# Substitution analysis of a minibinder against a Dickeya fangzhongdai ankyrin repeat protein

The target was an ankyrin repeat domain-containing protein from Dickeya fangzhongdai.

Target sequence: MRENNSDEFISWLVFNASYSESKDYIVGIDINRVNSEGKNALFYADYDKSKLLIECGIDVNKVDIDGNNALYRANYDKALLLIKNGINVNQINRDGENALFVSDYRTSVLLIEYGVNINQVDVYGRNSLFSCDHKKGMFLIEKGIDTKQKNILFGEMALDVFYYKSKCEIF

Starting binder sequence: DSDEDELSAESYVERMRKDVMEIKVLLKKIRQGEGSEESIERIVEIVKRSGSRKLKDRVVKVAEKMNNEPAKELLRALDEI

Folding the sequences together gives this model.
Amino acid sequence: MRENNSDEFISWLVFNASYSESKDYIVGIDINRVNSEGKNALFYADYDKSKLLIECGIDVNKVDIDGNNALYRANYDKALLLIKNGINVNQINRDGENALFVSDYRTSVLLIEYGVNINQVDVYGRNSLFSCDHKKGMFLIEKGIDTKQKNILFGEMALDVFYYKSKCEIF
Amino acid sequence: DSDEDELSAESYVERMRKDVMEIKVLLKKIRQGEGSEESIERIVEIVKRSGSRKLKDRVVKVAEKMNNEPAKELLRALDEI
């Protein structure tokens, strides 16, 4: 059970073991093991297990092979937990994105409250407005995102891409 | 912490942005029908070197909006990699 043992261990710890089993098992093991994607258990854990893992000293700022930390996939409650425990809100992945690029509306509100760079531009010249739903996009505009930011290869403005996408979702 | 191993996320992003900007310039030349063989060769080299499927797909989408023979040649060359 060679390289895949880390995947099975993380899966068991996060999804199969009870809270009590997880707490007992974590004592005396390397909680910071990573899978083939460079992710530790914090990437996958729900809120309650994330809280346990953090209390037991997991590396909150572990970065996977794509340059993401655990904030990139966190729902609102987990994101708040991670932020309060020192995760880098402005981690930039290999595409030049921060977590605001991939967060849902509720989490985006939180990220901006805690100082995410709304002006982050990815390697393609896109800010977060290029790829968000209507509610998130209206919030980002209210918070002053650059609506005239142009993507590099198409020369399209963020507002135009957002507006077109919103009309397509209606129909 | 060696300089030789150091393509940090910031260095990778900076290189990738420079590559995307160069491709933009080359794609403009292809749109205009100028320097198309050399431009095609350079775009293919950058896309291949990057190993980025996202970059390849985005370049293909731009070229598909062009309606000229150099763009069709670029699309054929990209399909081979």
């Amino acid at each position: 059970m060679r390289e895949n043992n880390s995947d099975e261990f993380i899966s068991w710890l996060v999804f199969n073991a009870s809270y009590s089993e997880s707490k007992d098992y974590i004592v005396g093991i390397d909680i910071n093991r990573v899978n083939s994607e460079g992710k530790n258990a914090l990437f996958y854990a729900d809120y309650d297990k994330s809280k346990l893992l953090i209390e037991c000293g997991i590396d909150v700022n572990k970065v996977d092979i794509d340059g993401n930390n655990a904030l990139y996939r966190a729902n609102y409650d987990k994101a708040l937990l991670l932020i309060k425990n020192g995760i880098n809100v402005n981690q930039i992945n290999r595409d030049g994105e921060n977590a605001l690029f991939v967060s849902d509306y509720r989490t985006s509100v939180l990220l901006i409250e805690y100082g995410v760079n709304i002006n982050q531009v990815d390697v393609y010249g896109r800010n977060s407005l290029f790829s968000c739903d209507h509610k998130k996009g209206m919030f980002l505009i209210e918070k002053g995102i650059d609506t005239k930011q142009k993507n590099i290869l198409f020369g399209e403005m963020a507002l135009d891409v957002f507006y077109y996408k919103s009309k397509c979702e209606i129909f | 912490d060696s300089d030789e191993d150091e393509l940090s996320a910031e260095s990778y992003v900076e290189r990738m942005r420079k590559d995307v900007m160069e491709i933009k310039v080359l794609l403009k030349k292809i749109r205009q029908g100028e320097g198309s063989e050399e431009s095609i060769e350079r775009i293919v080299e950058i896309v291949k070197r990057s190993g980025s499927r996202k970059l390849k797909d985005r370049v293909v989408k731009v070229a598909e909006k062009m309606n000229n023979e150099p763009a069709k040649e670029l699309l054929r060359a990209l399909d081979e990699i």

All structures and effects on binding described here came from computation, not from experiment.

## 1. V20T

V20T, in helix 1 of the binder, was predicted to be strongly deleterious relative to the starting design, which remained the baseline. Val20 had rested against target Tyr124, Ile152 and Leu153, whereas the variant could not be placed reliably on the target. Threonine is close to valine in size, so the likely cost was a hydroxyl group in largely nonpolar surroundings.

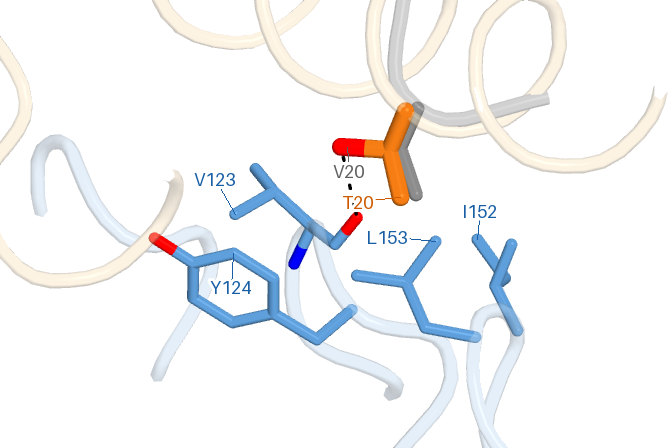
V20T is shown with the old side chain in gray, the new one in orange, and target Val123, Tyr124, Ile152 and Leu153 in blue. The close-ups each come from a single predicted structure, whose polar contacts are dashed; the text counts only contacts that most of the models share.

## 2. R17Q

The helix 1 variant R17Q ranked far below the baseline. Arg17 had formed hydrogen bonds to the backbone of target Val121 and Asp122; with glutamine, no dependable binding mode emerged. The shorter, uncharged side chain may have been unable to engage this target loop in the same way.

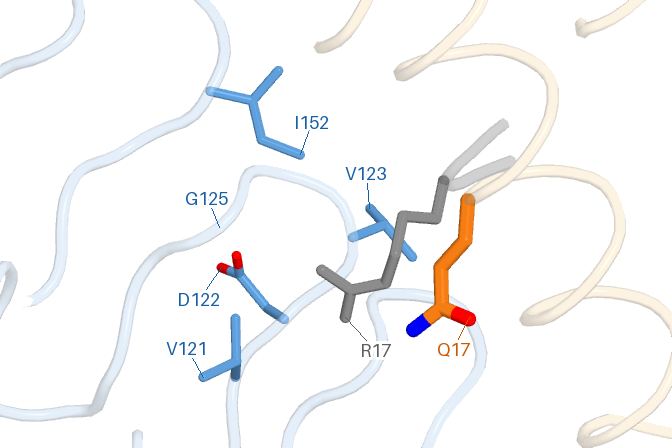
R17Q is shown with target Val121, Asp122, Val123 and Ile152.

## 3. L55F

In helix 3, L55F had a negative predicted effect. Both leucine and phenylalanine lay against target Tyr124, and binder Arg17 gained a contact with target Val123. These contacts did not explain the decline, although the rigid ring may have fitted less well than leucine.

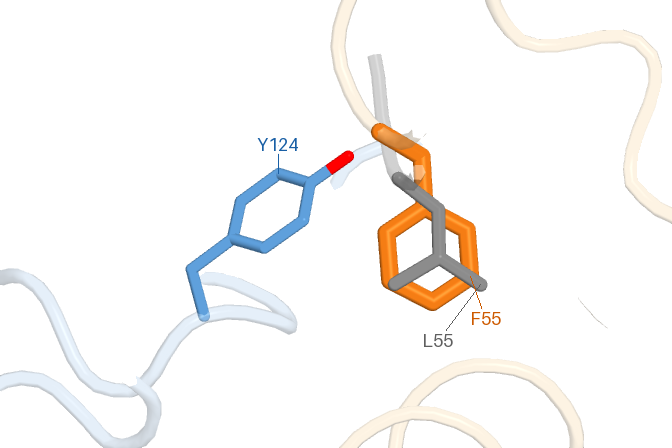
L55F is shown beside target Tyr124.

## 4. V13A

V13A, in helix 1, was predicted to be beneficial and entered the baseline. Val13 had touched target Arg94, Gly96 and Val123, while alanine reached only Arg94. Elsewhere, binder Ala9 met target Asn93 and binder Arg17 met target Val123, although binder Lys65 lost contact with target Phe154. A smaller side chain may have let the helix settle more favorably against the target loops.

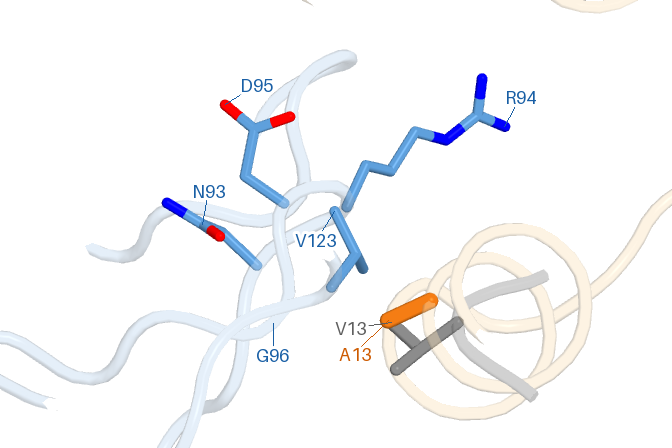
V13A is shown with target Asn93, Arg94, Gly96 and Val123.

## 5. A13L

A13L, at the same position, came out far behind the new baseline in the prediction. Leucine kept the contact with target Arg94, but binder Ala9 parted from target Asn93. In helix 3, Lys54 gained a salt bridge to target Glu97, and Arg58 and Lys65 gained contacts with target Arg126 and Phe154, respectively. Alanine thus outranked both larger residues, suggesting that bulk here disturbed the seating of the binder despite the added contacts.

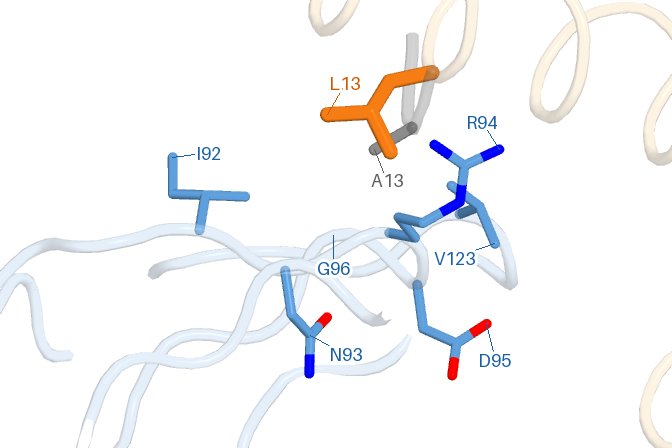
A13L is shown with target Asn93, Arg94, Asp95, Gly96 and Val123.

## 6. R17K

The conservative helix 1 substitution R17K was expected to reduce affinity and was not retained. In this baseline Arg17 lay against target Val123; lysine kept that contact and also reached target Ile152. The contacts gave no clear reason for the loss, but preserving the positive charge was evidently not enough in this background.

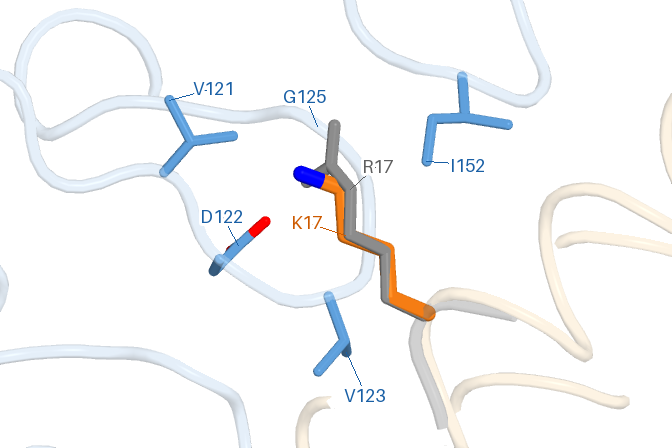
R17K is shown near target Val121, Asp122, Val123 and Ile152.

## 7. V20F

For V20F in helix 1, the predicted effect was strongly negative. Valine had nestled among target Tyr124, Ile152 and Leu153, and phenylalanine left the binder without a well-defined position on the target. The ring was probably too large for the site. Together with V20T, this suggested a need for both compact size and nonpolar character.

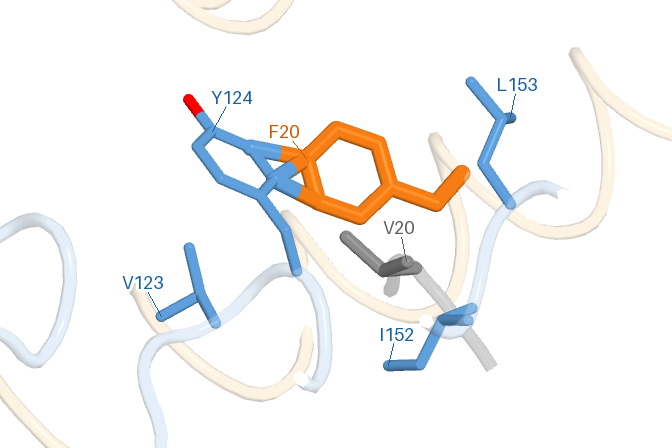
V20F is shown among target Val123, Tyr124, Ile152 and Leu153.

## 8. Y12F

Y12F, which removed a hydroxyl group from helix 1, ranked lower than the baseline. Either ring leaned on target Arg94, so no lost contact accounted for the result. The more polar tyrosine may have been better suited to the surroundings of a charged side chain.

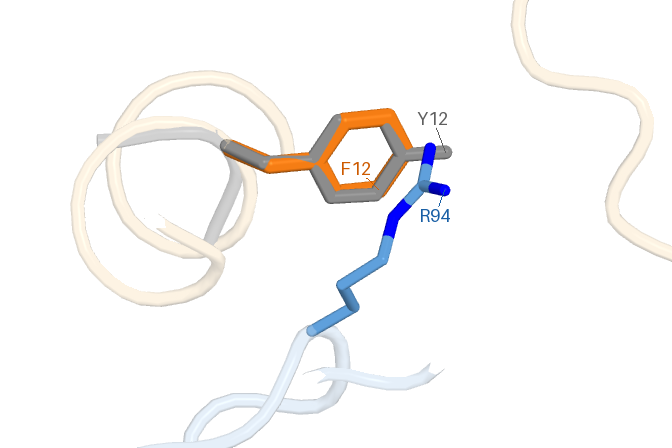
Y12F is shown beside target Arg94.

## 9. Y12R

At the same site, Y12R was predicted to be deleterious. Arginine still touched target Arg94, but replaced an aromatic neighbor with a nearby positive charge. Repulsion plausibly contributed, although it could not explain the loss with phenylalanine. Tyr12 stayed in the baseline.

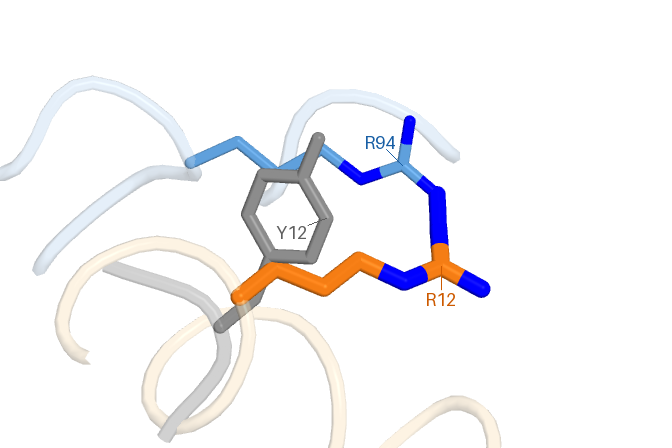
Y12R is shown with target Arg94.

## 10. L27M/V62W

The double variant L27M/V62W, spanning helices 1 and 3, was expected to reduce affinity sharply. Leu27 had only grazed target Leu153, and methionine made no persistent contact with the target. At position 62, tryptophan met target Leu153 and Phe154, as valine had. Crowding by the large indole ring was one possible cause, but the effects of the two substitutions could not be separated.

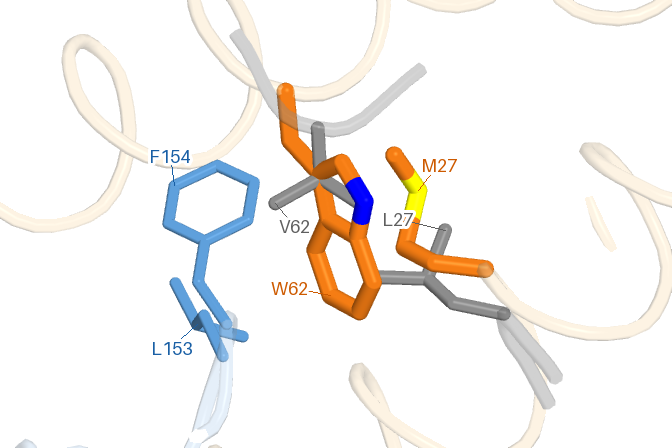
L27M/V62W is shown with target Leu153 and Phe154.

## 11. K24A

K24A, in helix 1, came out ahead in the prediction and joined V13A in the baseline. Lysine and alanine both contacted target Ile152, so the gain involved no new partner. A methyl group may have been sufficient for this nonpolar contact, without the cost of confining a flexible, charged side chain beside isoleucine.

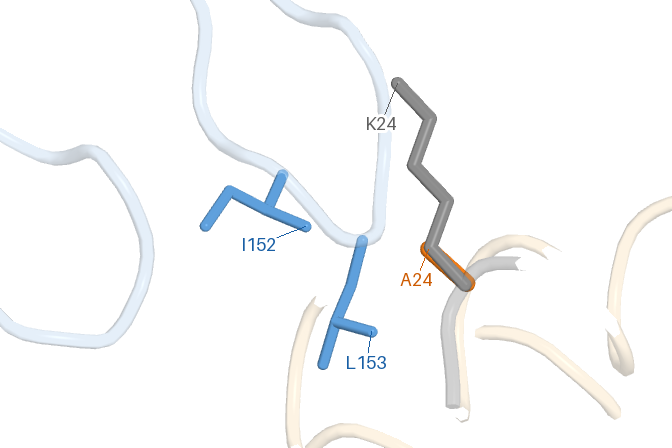
K24A is shown near target Ile152 and Leu153.

## 12. R17K/R58E

R17K/R58E, in helices 1 and 3, was expected to enhance affinity, and both substitutions were carried forward. Lys17 preserved the contacts that arginine made with target Val123 and Ile152 in this baseline, but lacked its hydrogen bond to the backbone of target Asp122. Glu58 stayed against target Tyr124 and formed a salt bridge with target Arg126, where Arg58 had presented a like charge. Binder Lys65 also regained contact with target Phe154.

Exchanging repulsion for attraction offered a plausible explanation, particularly as R17K alone had ranked lower in variant 6. However, that comparison preceded K24A, and R58E was not examined alone, so the gain could be assigned only to the pair.

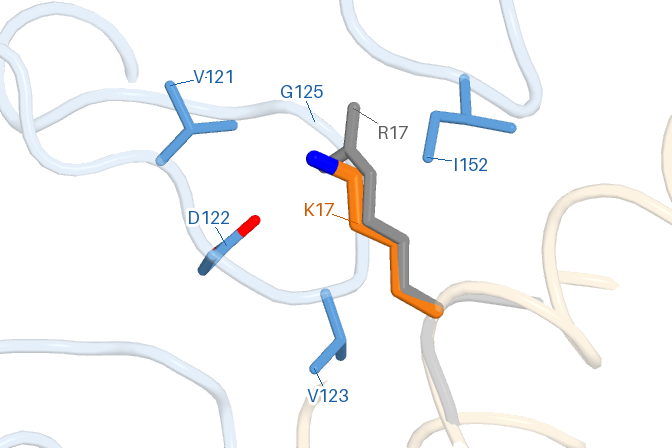
The R17K substitution is shown with target Val121, Asp122, Val123 and Ile152.

## 13. K54R

The helix 3 substitution K54R was predicted to be roughly neutral, and the baseline kept lysine. Arginine maintained the contact with target Tyr124 and added a salt bridge to target Asp95, but also brought its charge close to target Arg126. The attraction and repulsion may have approximately canceled.

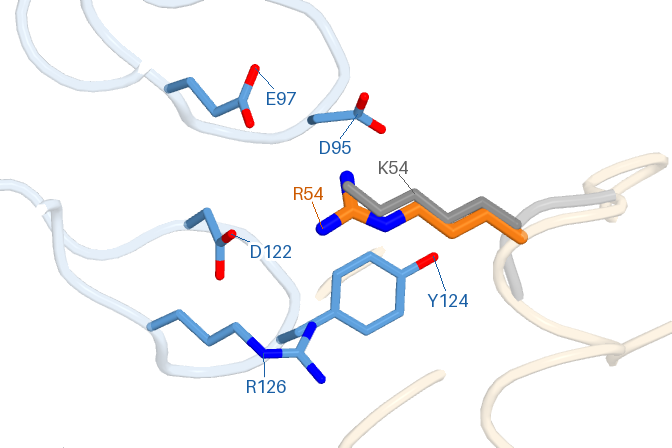
K54R is shown with target Asp95, Tyr124 and Arg126.

## 14. V20T

Introduced into helix 1 of the updated baseline, V20T ranked lower. This time the modelled complex retained the contacts of valine with target Tyr124, Ile152 and Leu153, and threonine added a hydrogen bond to the backbone of target Val123. That bond apparently did not repay the cost of removing a hydroxyl group from water. The penalty was milder than in variant 1, perhaps because the rest of the interface now gave more support.

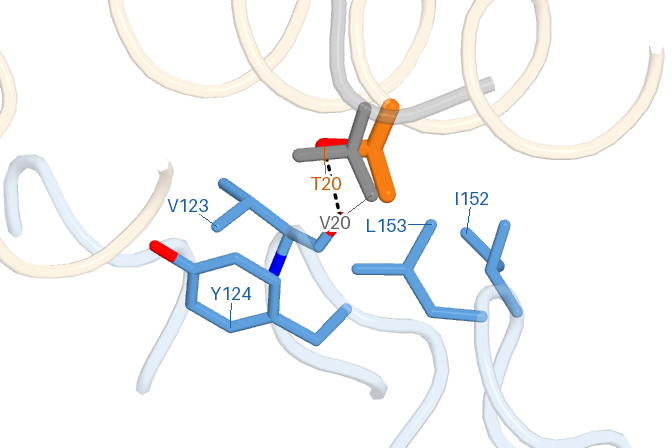
V20T is shown among target Val123, Tyr124, Ile152 and Leu153.

## 15. V62I

With V62I in helix 3, the design came out behind in the prediction. Isoleucine touched the same target residues as valine, Leu153 and Phe154, leaving the contacts uninformative about the cause. Limited room for an extra carbon would fit this result and would be compatible with that of L27M/V62W.

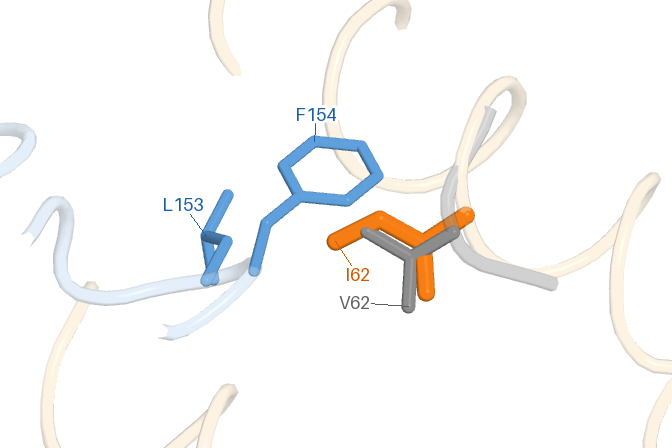
V62I is shown beside target Leu153 and Phe154.

## 16. K17F

The predicted effect of K17F, in helix 1, was negative. Like lysine, phenylalanine lay against target Val123 and Ile152, so a more hydrophobic residue brought no advantage despite these nonpolar partners. Taken with R17Q, the result suggested a preference for a long, flexible chain with a positive tip, possibly because target backbone carbonyls were nearby.

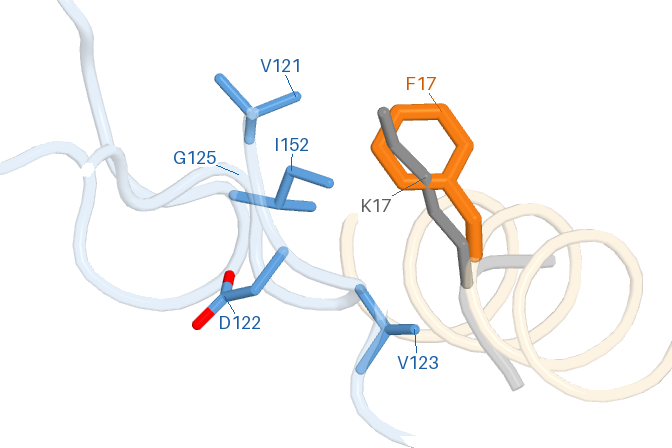
K17F is shown with target Val121, Asp122, Val123 and Ile152.

## 17. A9P

A9P, in helix 1, ranked about level with the baseline and was not adopted. Alanine had contacted target Asn93 and Arg94, whereas proline contacted target Gly67 and Asn93. The exchange of one partner for another may have been about even, and proline is often tolerated near the start of a helix.

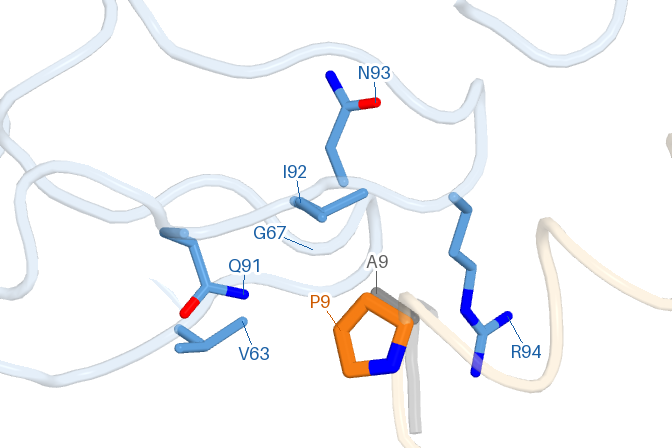
A9P is shown near target Gly67, Asn93 and Arg94.

## Final design and target preferences

The best design overall was variant 12, which carried V13A/R17K/K24A/R58E. It ranked far higher than the starting design, and its interface was predicted with confidence.

Final binder sequence: DSDEDELSAESYAERMKKDVMEIAVLLKKIRQGEGSEESIERIVEIVKRSGSRKLKDEVVKVAEKMNNEPAKELLRALDEI

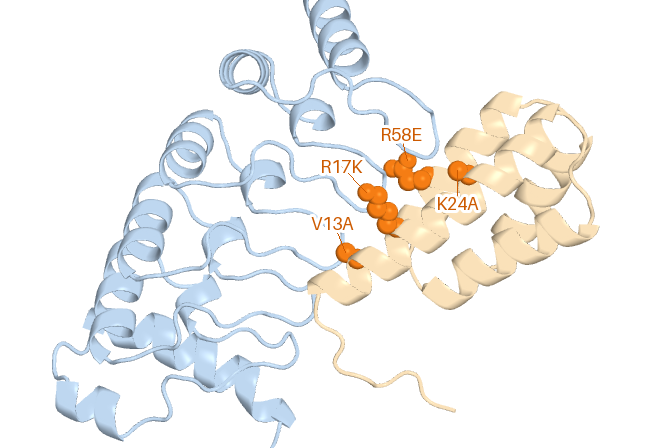
The whole final complex is shown with the target in pale blue, the binder in pale orange, and side chains that differ from the start as orange spheres.

In the final model, binder helices 1 and 3 covered target loops bearing Val123, Tyr124, Ile152, Leu153 and Phe154. The predictions favored compact, nonpolar side chains on this surface, most clearly valine at binder positions 20 and 62. They also preferred leucine to phenylalanine at position 55, which made a backbone hydrogen bond with target Tyr124, and alanine to the larger residues examined at positions 13 and 24. Binder Met16, Met21 and Lys65 contacted target Val123, Ile152 and Phe154, respectively, but were never varied.

Around this surface, the predictions favored tyrosine at binder position 12, against target Arg94, and a long basic residue at position 17. Lysine there was favored only together with Glu58, which complemented target Arg126. Binder position 9 tolerated proline and position 54 tolerated arginine, neither with a predicted gain.

The predictions argued against added bulk at binder positions 13, 20, 55 and 62, a hydroxyl group at position 20, glutamine or phenylalanine at position 17, and a positive charge facing target Arg94. Overall, they favored side chains matched to their sites in size and polarity, and an additional contact, hydrogen bond or salt bridge did not by itself ensure a higher rank.